Designing a minibinder against a DUF3168 domain-containing protein

An exposed β-sheet asks two things of a binder: its edge offers backbone groups for hydrogen bonding, while its face presents nonpolar side chains among polar and charged ones. The target here, a DUF3168 domain-containing protein from Hyphomicrobiales, has such a site. A 76-residue minibinder meets it by pairing its first strand with the edge and laying its first helix across the face.

Target sequence: MASPDLELQGAIVAHLKNYAPLTALVGQKIYDRPPATAQEPYVDIGEAQCLRADAECVDGQEVYLTLHAWSTYAGGFMEVKQVADAVVQALHQYPLVLPTNRLVSINHRNTMTFRDPDGITSHAAIRFIAFTERL

Starting binder: QHMSLALLKQLLPVFRDIIRRANRKGEKRIIYFFEVESNDPEVPDFGGFVQVMAVEGDEEKALKKVEKVLKKAYLN

Co-folded model of the target and the binder:
Amino acid sequence: MASPDLELQGAIVAHLKNYAPLTALVGQKIYDRPPATAQEPYVDIGEAQCLRADAECVDGQEVYLTLHAWSTYAGGFMEVKQVADAVVQALHQYPLVLPTNRLVSINHRNTMTFRDPDGITSHAAIRFIAFTERL
Amino acid sequence: QHMSLALLKQLLPVFRDIIRRANRKGEKRIIYFFEVESNDPEVPDFGGFVQVMAVEGDEEKALKKVEKVLKKAYLN
Repeated sequence: MASPDLELQGAIVAHLKNYAPLTALVGQKIYDRPPATAQEPYVDIGEAQCLRADAECVDGQEVYLTLHAWSTYAGGFMEVKQVADAVVQALHQYPLVLPTNRLVSINHRNTMTFRDPDGITSHAAIRFIAFTERL
Repeated sequence: QHMSLALLKQLLPVFRDIIRRANRKGEKRIIYFFEVESNDPEVPDFGGFVQVMAVEGDEEKALKKVEKVLKKAYLN
């Protein structure tokens, strides 16, 4: 049985790469582990946290996910917020199909935006909660 | 303005990922202005500032510095 968080990460990457409003902004630069030379704007998947192991649940798992958008747009937060909005639009309550687990729900929780002091690099941390179950 | 413990716990893994990116890029220092836009009724919108050295080696030391700065500046 494959790990729910691994299945979810793979399904998310595949879905985002086919979601036109997002790919219009970042192309195919949607990574689970970006290279050091990745060119902004891009999206990557941060660390996932699984609470089922703590709650001793047999059939389900809560997965806390963070996706990251990065932008080097000199006009402020506009580009990174556009990318983050496209990610939320693509994933919020979207019925992703997983290989062996079932996605019960995925919901956007919050978006945090960050700016470097140089005013050029902007970042959004886009947080979701997903619930998966064993089929 | 002050920060809830719930928000602090959500920011720490984000800052860990920020520190990891900075280390990959060889950056020496992280300075961030940040805003939280929240759909979670338990986590109000928030704005803040943090400065930390990211590339002095130990990721966990850098993250503890971020935590200390946030607690001192913003936690009730």

All structures and effects on binding described here are computed predictions, not laboratory measurements. Each round changes the template, the best binder so far, and is compared with it. Changed residues belong to the binder, and their contact partners to the target.

Round 1. L11→F/F34→V alters a helix leucine resting on target M112 and a strand phenylalanine resting on target F114. The pair scores below the template. Both replacements keep their partners, but binder F33 loses contact with P117. Redistributing bulk may disturb the fit, though neither change is tested alone in this round.

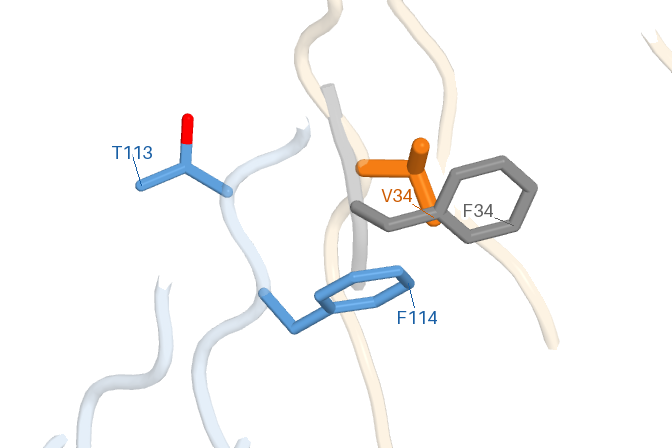
F34→V beside target T113 and F114, with the old side chain gray, the new one orange and target residues blue. Dashes in these pictures mark polar contacts in a single prediction; the text counts only contacts that most of the models share.

Round 2. Y32→K replaces a strand tyrosine lying against target F114. The variant scores far above the template and takes its place. K32 still touches F114 and adds a salt bridge to D116. Lysine probably suits this boundary because its hydrocarbon stem covers the ring while its charged tip reaches the acidic loop residue.

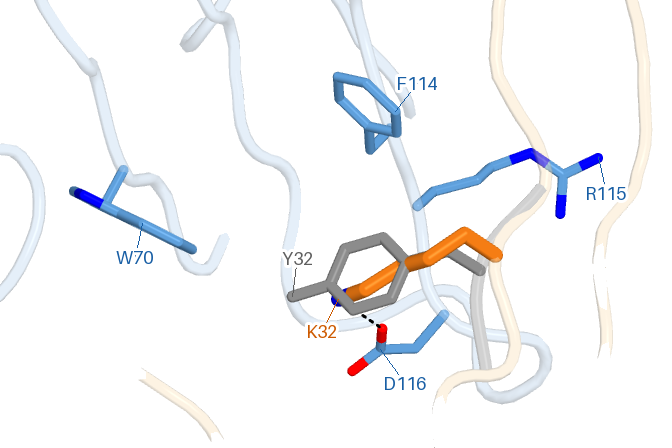
Y32→K with target W70, F114, R115 and D116.

Round 3. F33→M/E37→Y changes two strand residues whose backbones pair with target R115 and T111; F33 also leans on R115 and P117. The combination is predicted to diminish binding. Both backbone pairings survive, but M33 no longer touches P117, suggesting that an aromatic ring against this proline is useful.

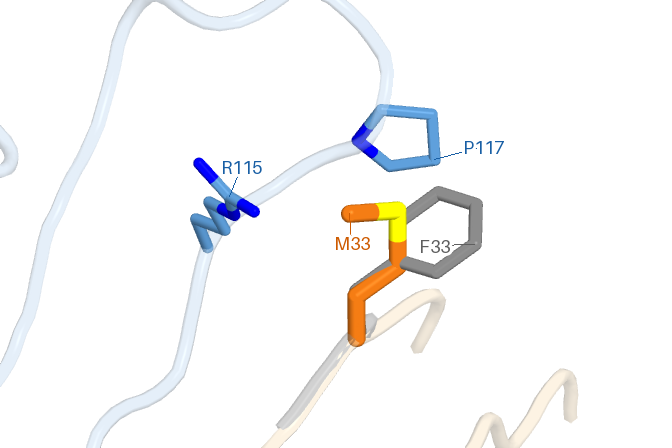
F33→M with target R115 and P117.

Round 4. F34→Y/N39→P alters a strand contact with target F114 and a loop asparagine that hydrogen-bonds to H108 and the R109 backbone. The result falls far below the template. Y34 still meets F114, while P39 rests against H108, R109 and N110 without those bonds. Proline lacks both a backbone NH and a side-chain amide, a likely cost, although the new hydroxyl may also contribute.

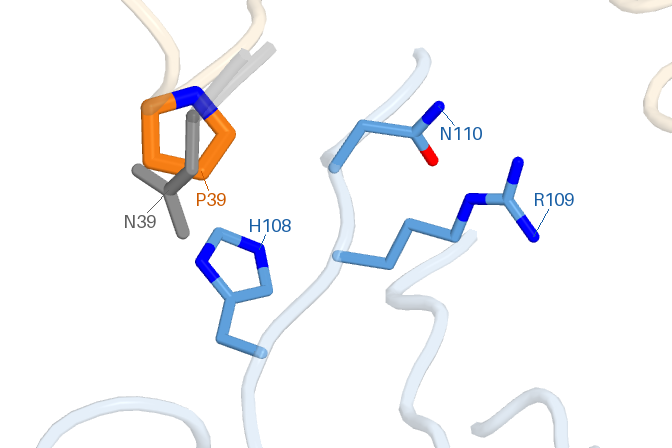
N39→P with target H108, R109 and N110.

Round 5. I31→V/E35→L changes the strand where I31 touches target P117 and where E35 touches F77, forms a salt bridge with K81 and pairs with the T113 backbone. Predicted binding diminishes sharply. V31 keeps its contact, but L35 only grazes T113 and F114. Losing the glutamate's interactions is the likelier cause.

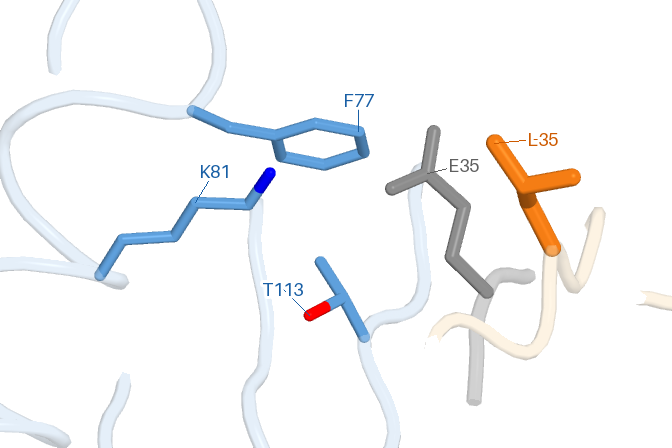
E35→L with target F77, K81 and T113.

Round 6. E35→L/E37→S replaces the strand glutamates paired with target T113 and T111, the first of which also bridges to K81. This variant scores far below the template. The binder shifts: L35 lies on M112 and F114, S37 pairs with T113, and binder V14 and I18 leave F114. Together with round 5, this suggests that E35 helps hold the strand in register, though neither round isolates it.

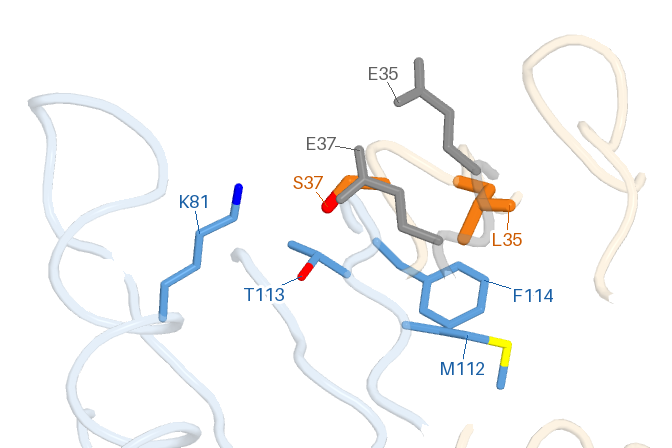
E35→L/E37→S with target K81, M112, T113 and F114, the old binder laid onto the new pose.

Round 7. K32→Y/M53→V restores tyrosine where lysine contacts target F114 and D116, and changes a loop methionine with no consistent partner. The pair is predicted to diminish binding greatly. Y32 retains F114 but loses the salt bridge, and V53 finds no lasting contact. Since this reverses round 2, the missing lysine probably explains much of the decline.

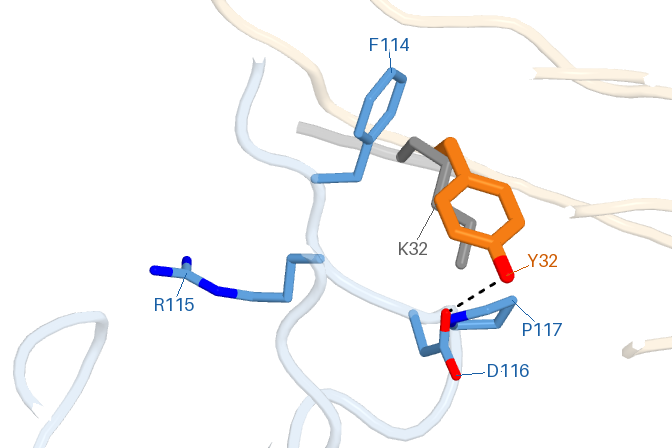
K32→Y with target F114, R115, D116 and P117.

Round 8. F15→Y adds a hydroxyl to a helix ring that sits against target F114. The design scores far below the template. It cannot be placed reliably on the target, so its contacts are unknown. The hydroxyl may be entering a snug, nonpolar space without a hydrogen-bond partner.

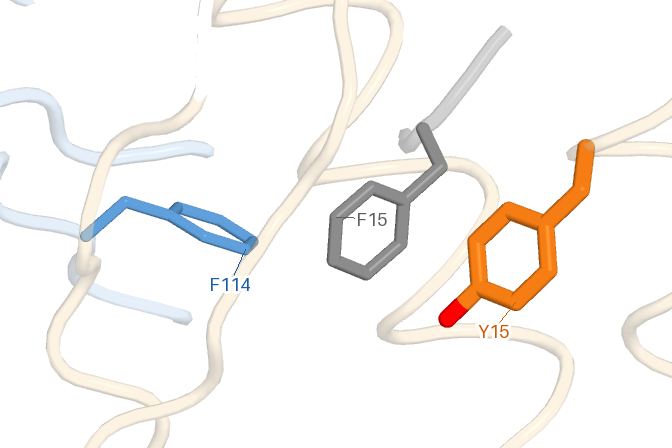
F15→Y with target F114, the variant laid onto the earlier design's pose.

Round 9. L11→Y puts a phenol where the helix leucine meets target M112. A large drop in predicted binding follows. Y11 still touches M112, but binder Q10 loses its hydrogen bond to N110, binder N39 loses those to H108, and binder D17 approaches the like-charged target E47. The larger side chain seems to unsettle surrounding polar contacts.

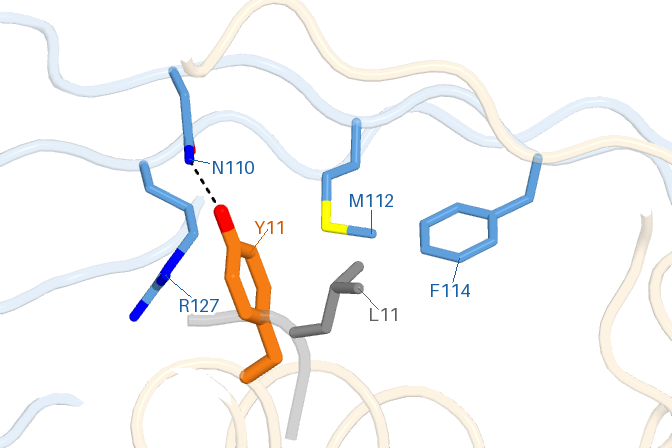
L11→Y with target N110, M112, F114 and R127.

Round 10. V14→Y/E37→N changes a helix valine nestled among target M112, F114, A125 and R127, along with the strand residue paired to T111. The variant scores far below the template. Y14 additionally reaches T66 and hydrogen-bonds to N110, and N37 keeps its pairing, but binder D17 loses its bond to H68. Despite the added contacts, the ring may be too bulky to let the helix sit closely.

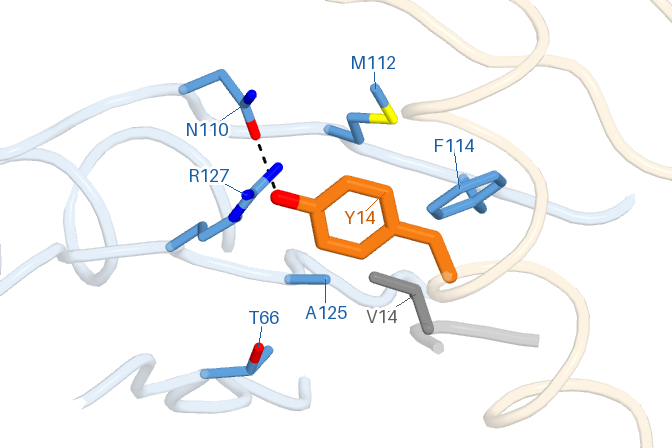
V14→Y with target T66, N110, M112, F114, A125 and R127.

Round 11. E37→D shortens the acidic strand residue paired with target T111. It scores about level with the template, which is retained. D37 makes the same backbone bond, an interaction that should depend little on side-chain length.

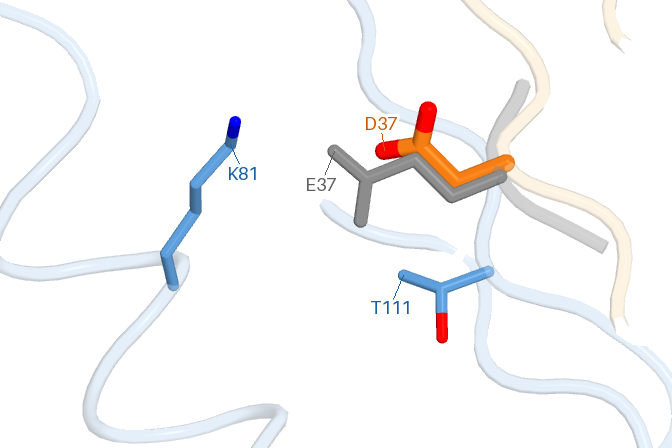
E37→D with target K81 and T111.

Round 12. D17→Y/R21→H changes successive helix turns, where D17 touches and hydrogen-bonds to target H68 and R21 lies on W70. The pair is predicted to boost binding, and it joins K32 in the template. Y17 contacts target D44, H68, W70 and H123, hydrogen-bonding to D44 and W70. H21 keeps W70 and bonds to target Y42, while binder Q10 gains a bond to R127. Polar rings plausibly suit this aromatic, polar patch, although the credit cannot be divided between them.

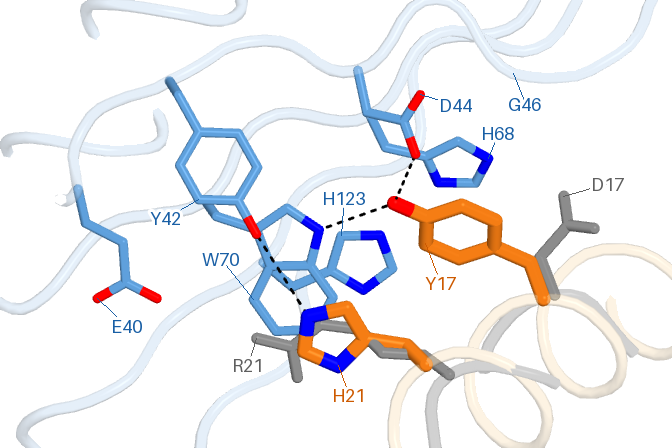
D17→Y/R21→H with target residues including Y42, D44, H68, W70 and H123.

Round 13. L11→F, now alone, replaces the helix leucine on target M112. It scores below the template. F11 reaches both M112 and F114, and binder S38 gains a bond to the R109 backbone as binder N39 loses one to the H108 backbone. These contacts do not clearly explain the result, but rounds 1 and 9 also suggest that rings fit here less well than leucine.

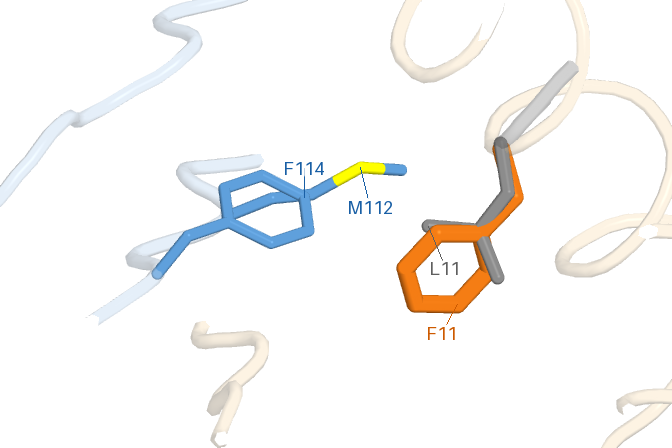
L11→F with target M112 and F114.

Round 14. V36→Q introduces an amide where a strand valine rests on target M112. Predicted binding falls steeply, and no dependable arrangement of the complex emerges. Valine's β-branched, nonpolar side chain probably both supports the strand and suits the methionine better than glutamine does.

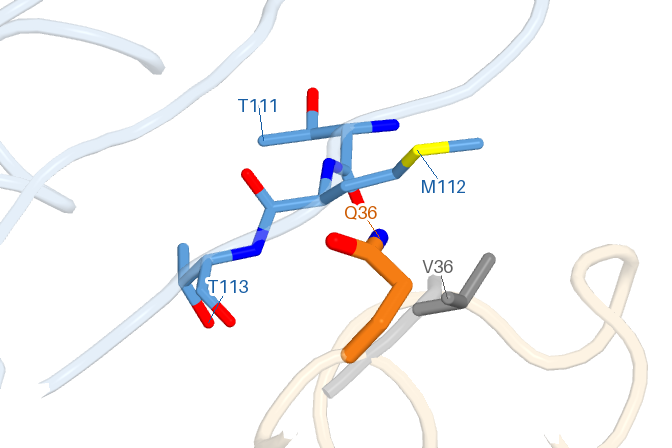
V36→Q with target T111, M112 and T113, the variant laid onto the earlier design's pose.

Round 15. V36→E places a carboxylate at the same contact with target M112. The variant scores far below the template, and its placement is again uncertain. Burying a charge is costly, but neutral glutamine also fares badly, so losing the compact nonpolar group is the likely common cause.

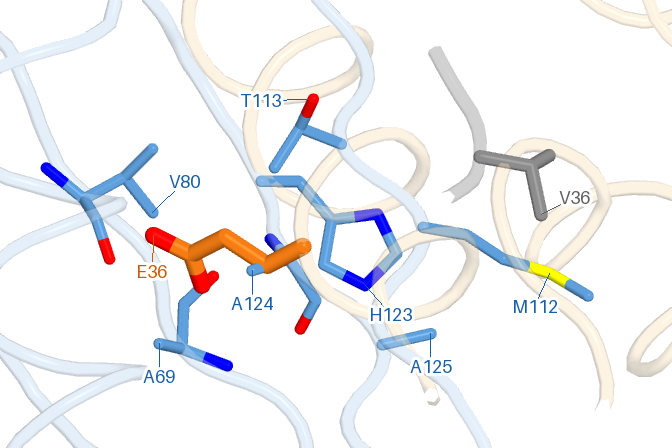
V36→E with target residues including M112, T113 and A125, the variant laid onto the earlier design's pose.

Round 16. V14→I/F33→E alters the helix valine on target M112, F114 and A125, and the strand residue that pairs with R115 and covers P117. Together they are predicted to diminish binding greatly. With no trustworthy model of the complex, crowding at position 14 and loss of the ring at 33 both remain possible explanations.

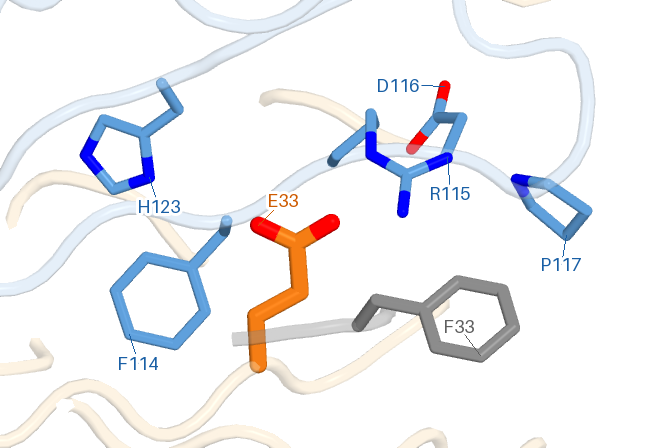
F33→E with target F114, R115, D116, P117 and H123, the variant laid onto the earlier design's pose.

Round 17. F15→L exchanges the helix ring on target F114 for a smaller aliphatic group. This scores far below the template. L15 still touches F114, and the small rearrangements around binder N39 and D40 explain little. Given that tyrosine also fares poorly, the position seems to need both phenylalanine's shape and its nonpolar character.

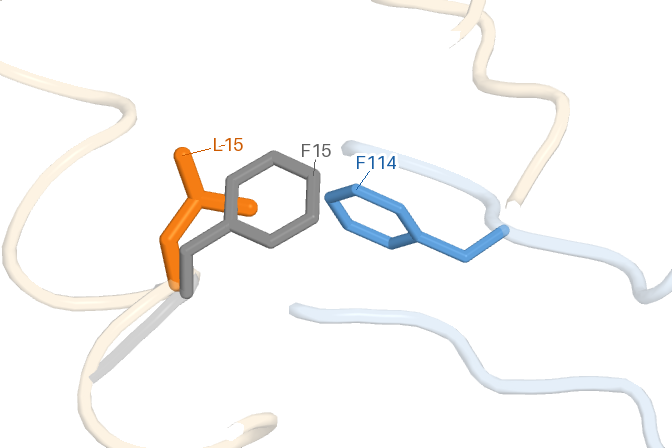
F15→L with target F114.

Round 18. E37→R reverses the charge of the strand residue paired with target T111. Predicted binding is essentially unchanged, and the template stays. R37 preserves the backbone bond, as D37 does, suggesting that the main chain does the work here.

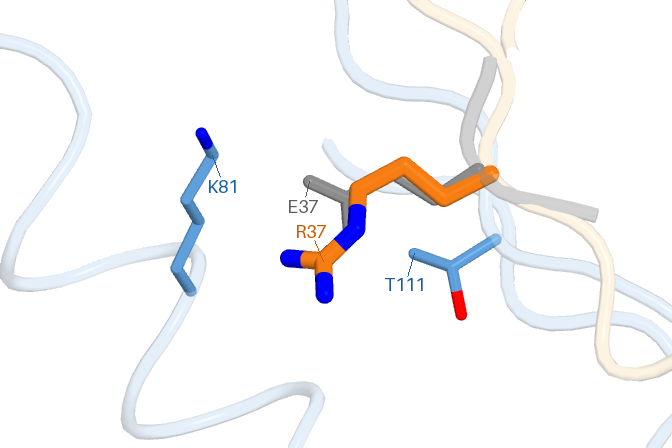
E37→R with target K81 and T111.

The best design is the template from round 12, which carries D17→Y/R21→H/Y32→K and scores far above the starting binder, with a confidently predicted interface.

Final binder: QHMSLALLKQLLPVFRYIIRHANRKGEKRIIKFFEVESNDPEVPDFGGFVQVMAVEGDEEKALKKVEKVLKKAYLN

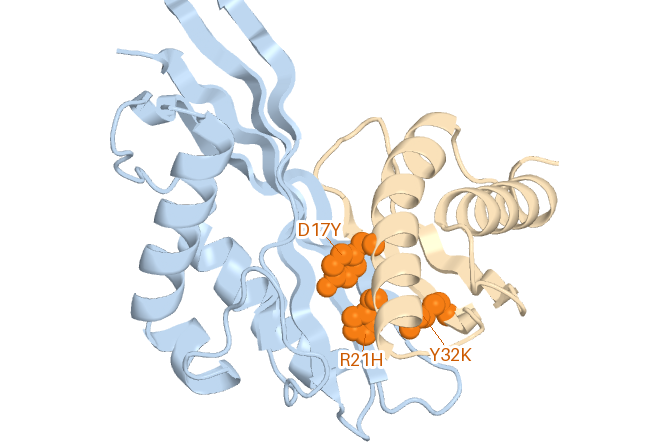
The final complex, with the target pale blue, the binder pale orange and side chains that differ from the start as orange spheres.

The predictions favor a binder whose backbone at positions 33, 35, 37 and 39 pairs with the target's sheet edge, while binder L11, V14, F15, I18, F34 and V36 cover the nonpolar patch around target M112 and F114. Around that center they favor matched polar chemistry: lysine at 32 for target D116, probably glutamate at 35 for target K81, and tyrosine at 17 together with histidine at 21 for the region around target W70. Position 37 accepts either charge.

The predictions argue against aromatic rings at 11, tyrosine or leucine at 15, and long polar side chains at 36. Less directly, because the evidence comes from paired changes, they favor keeping a small residue at 14, phenylalanine at 33 and 34, and a hydrogen-bonding asparagine rather than proline at 39.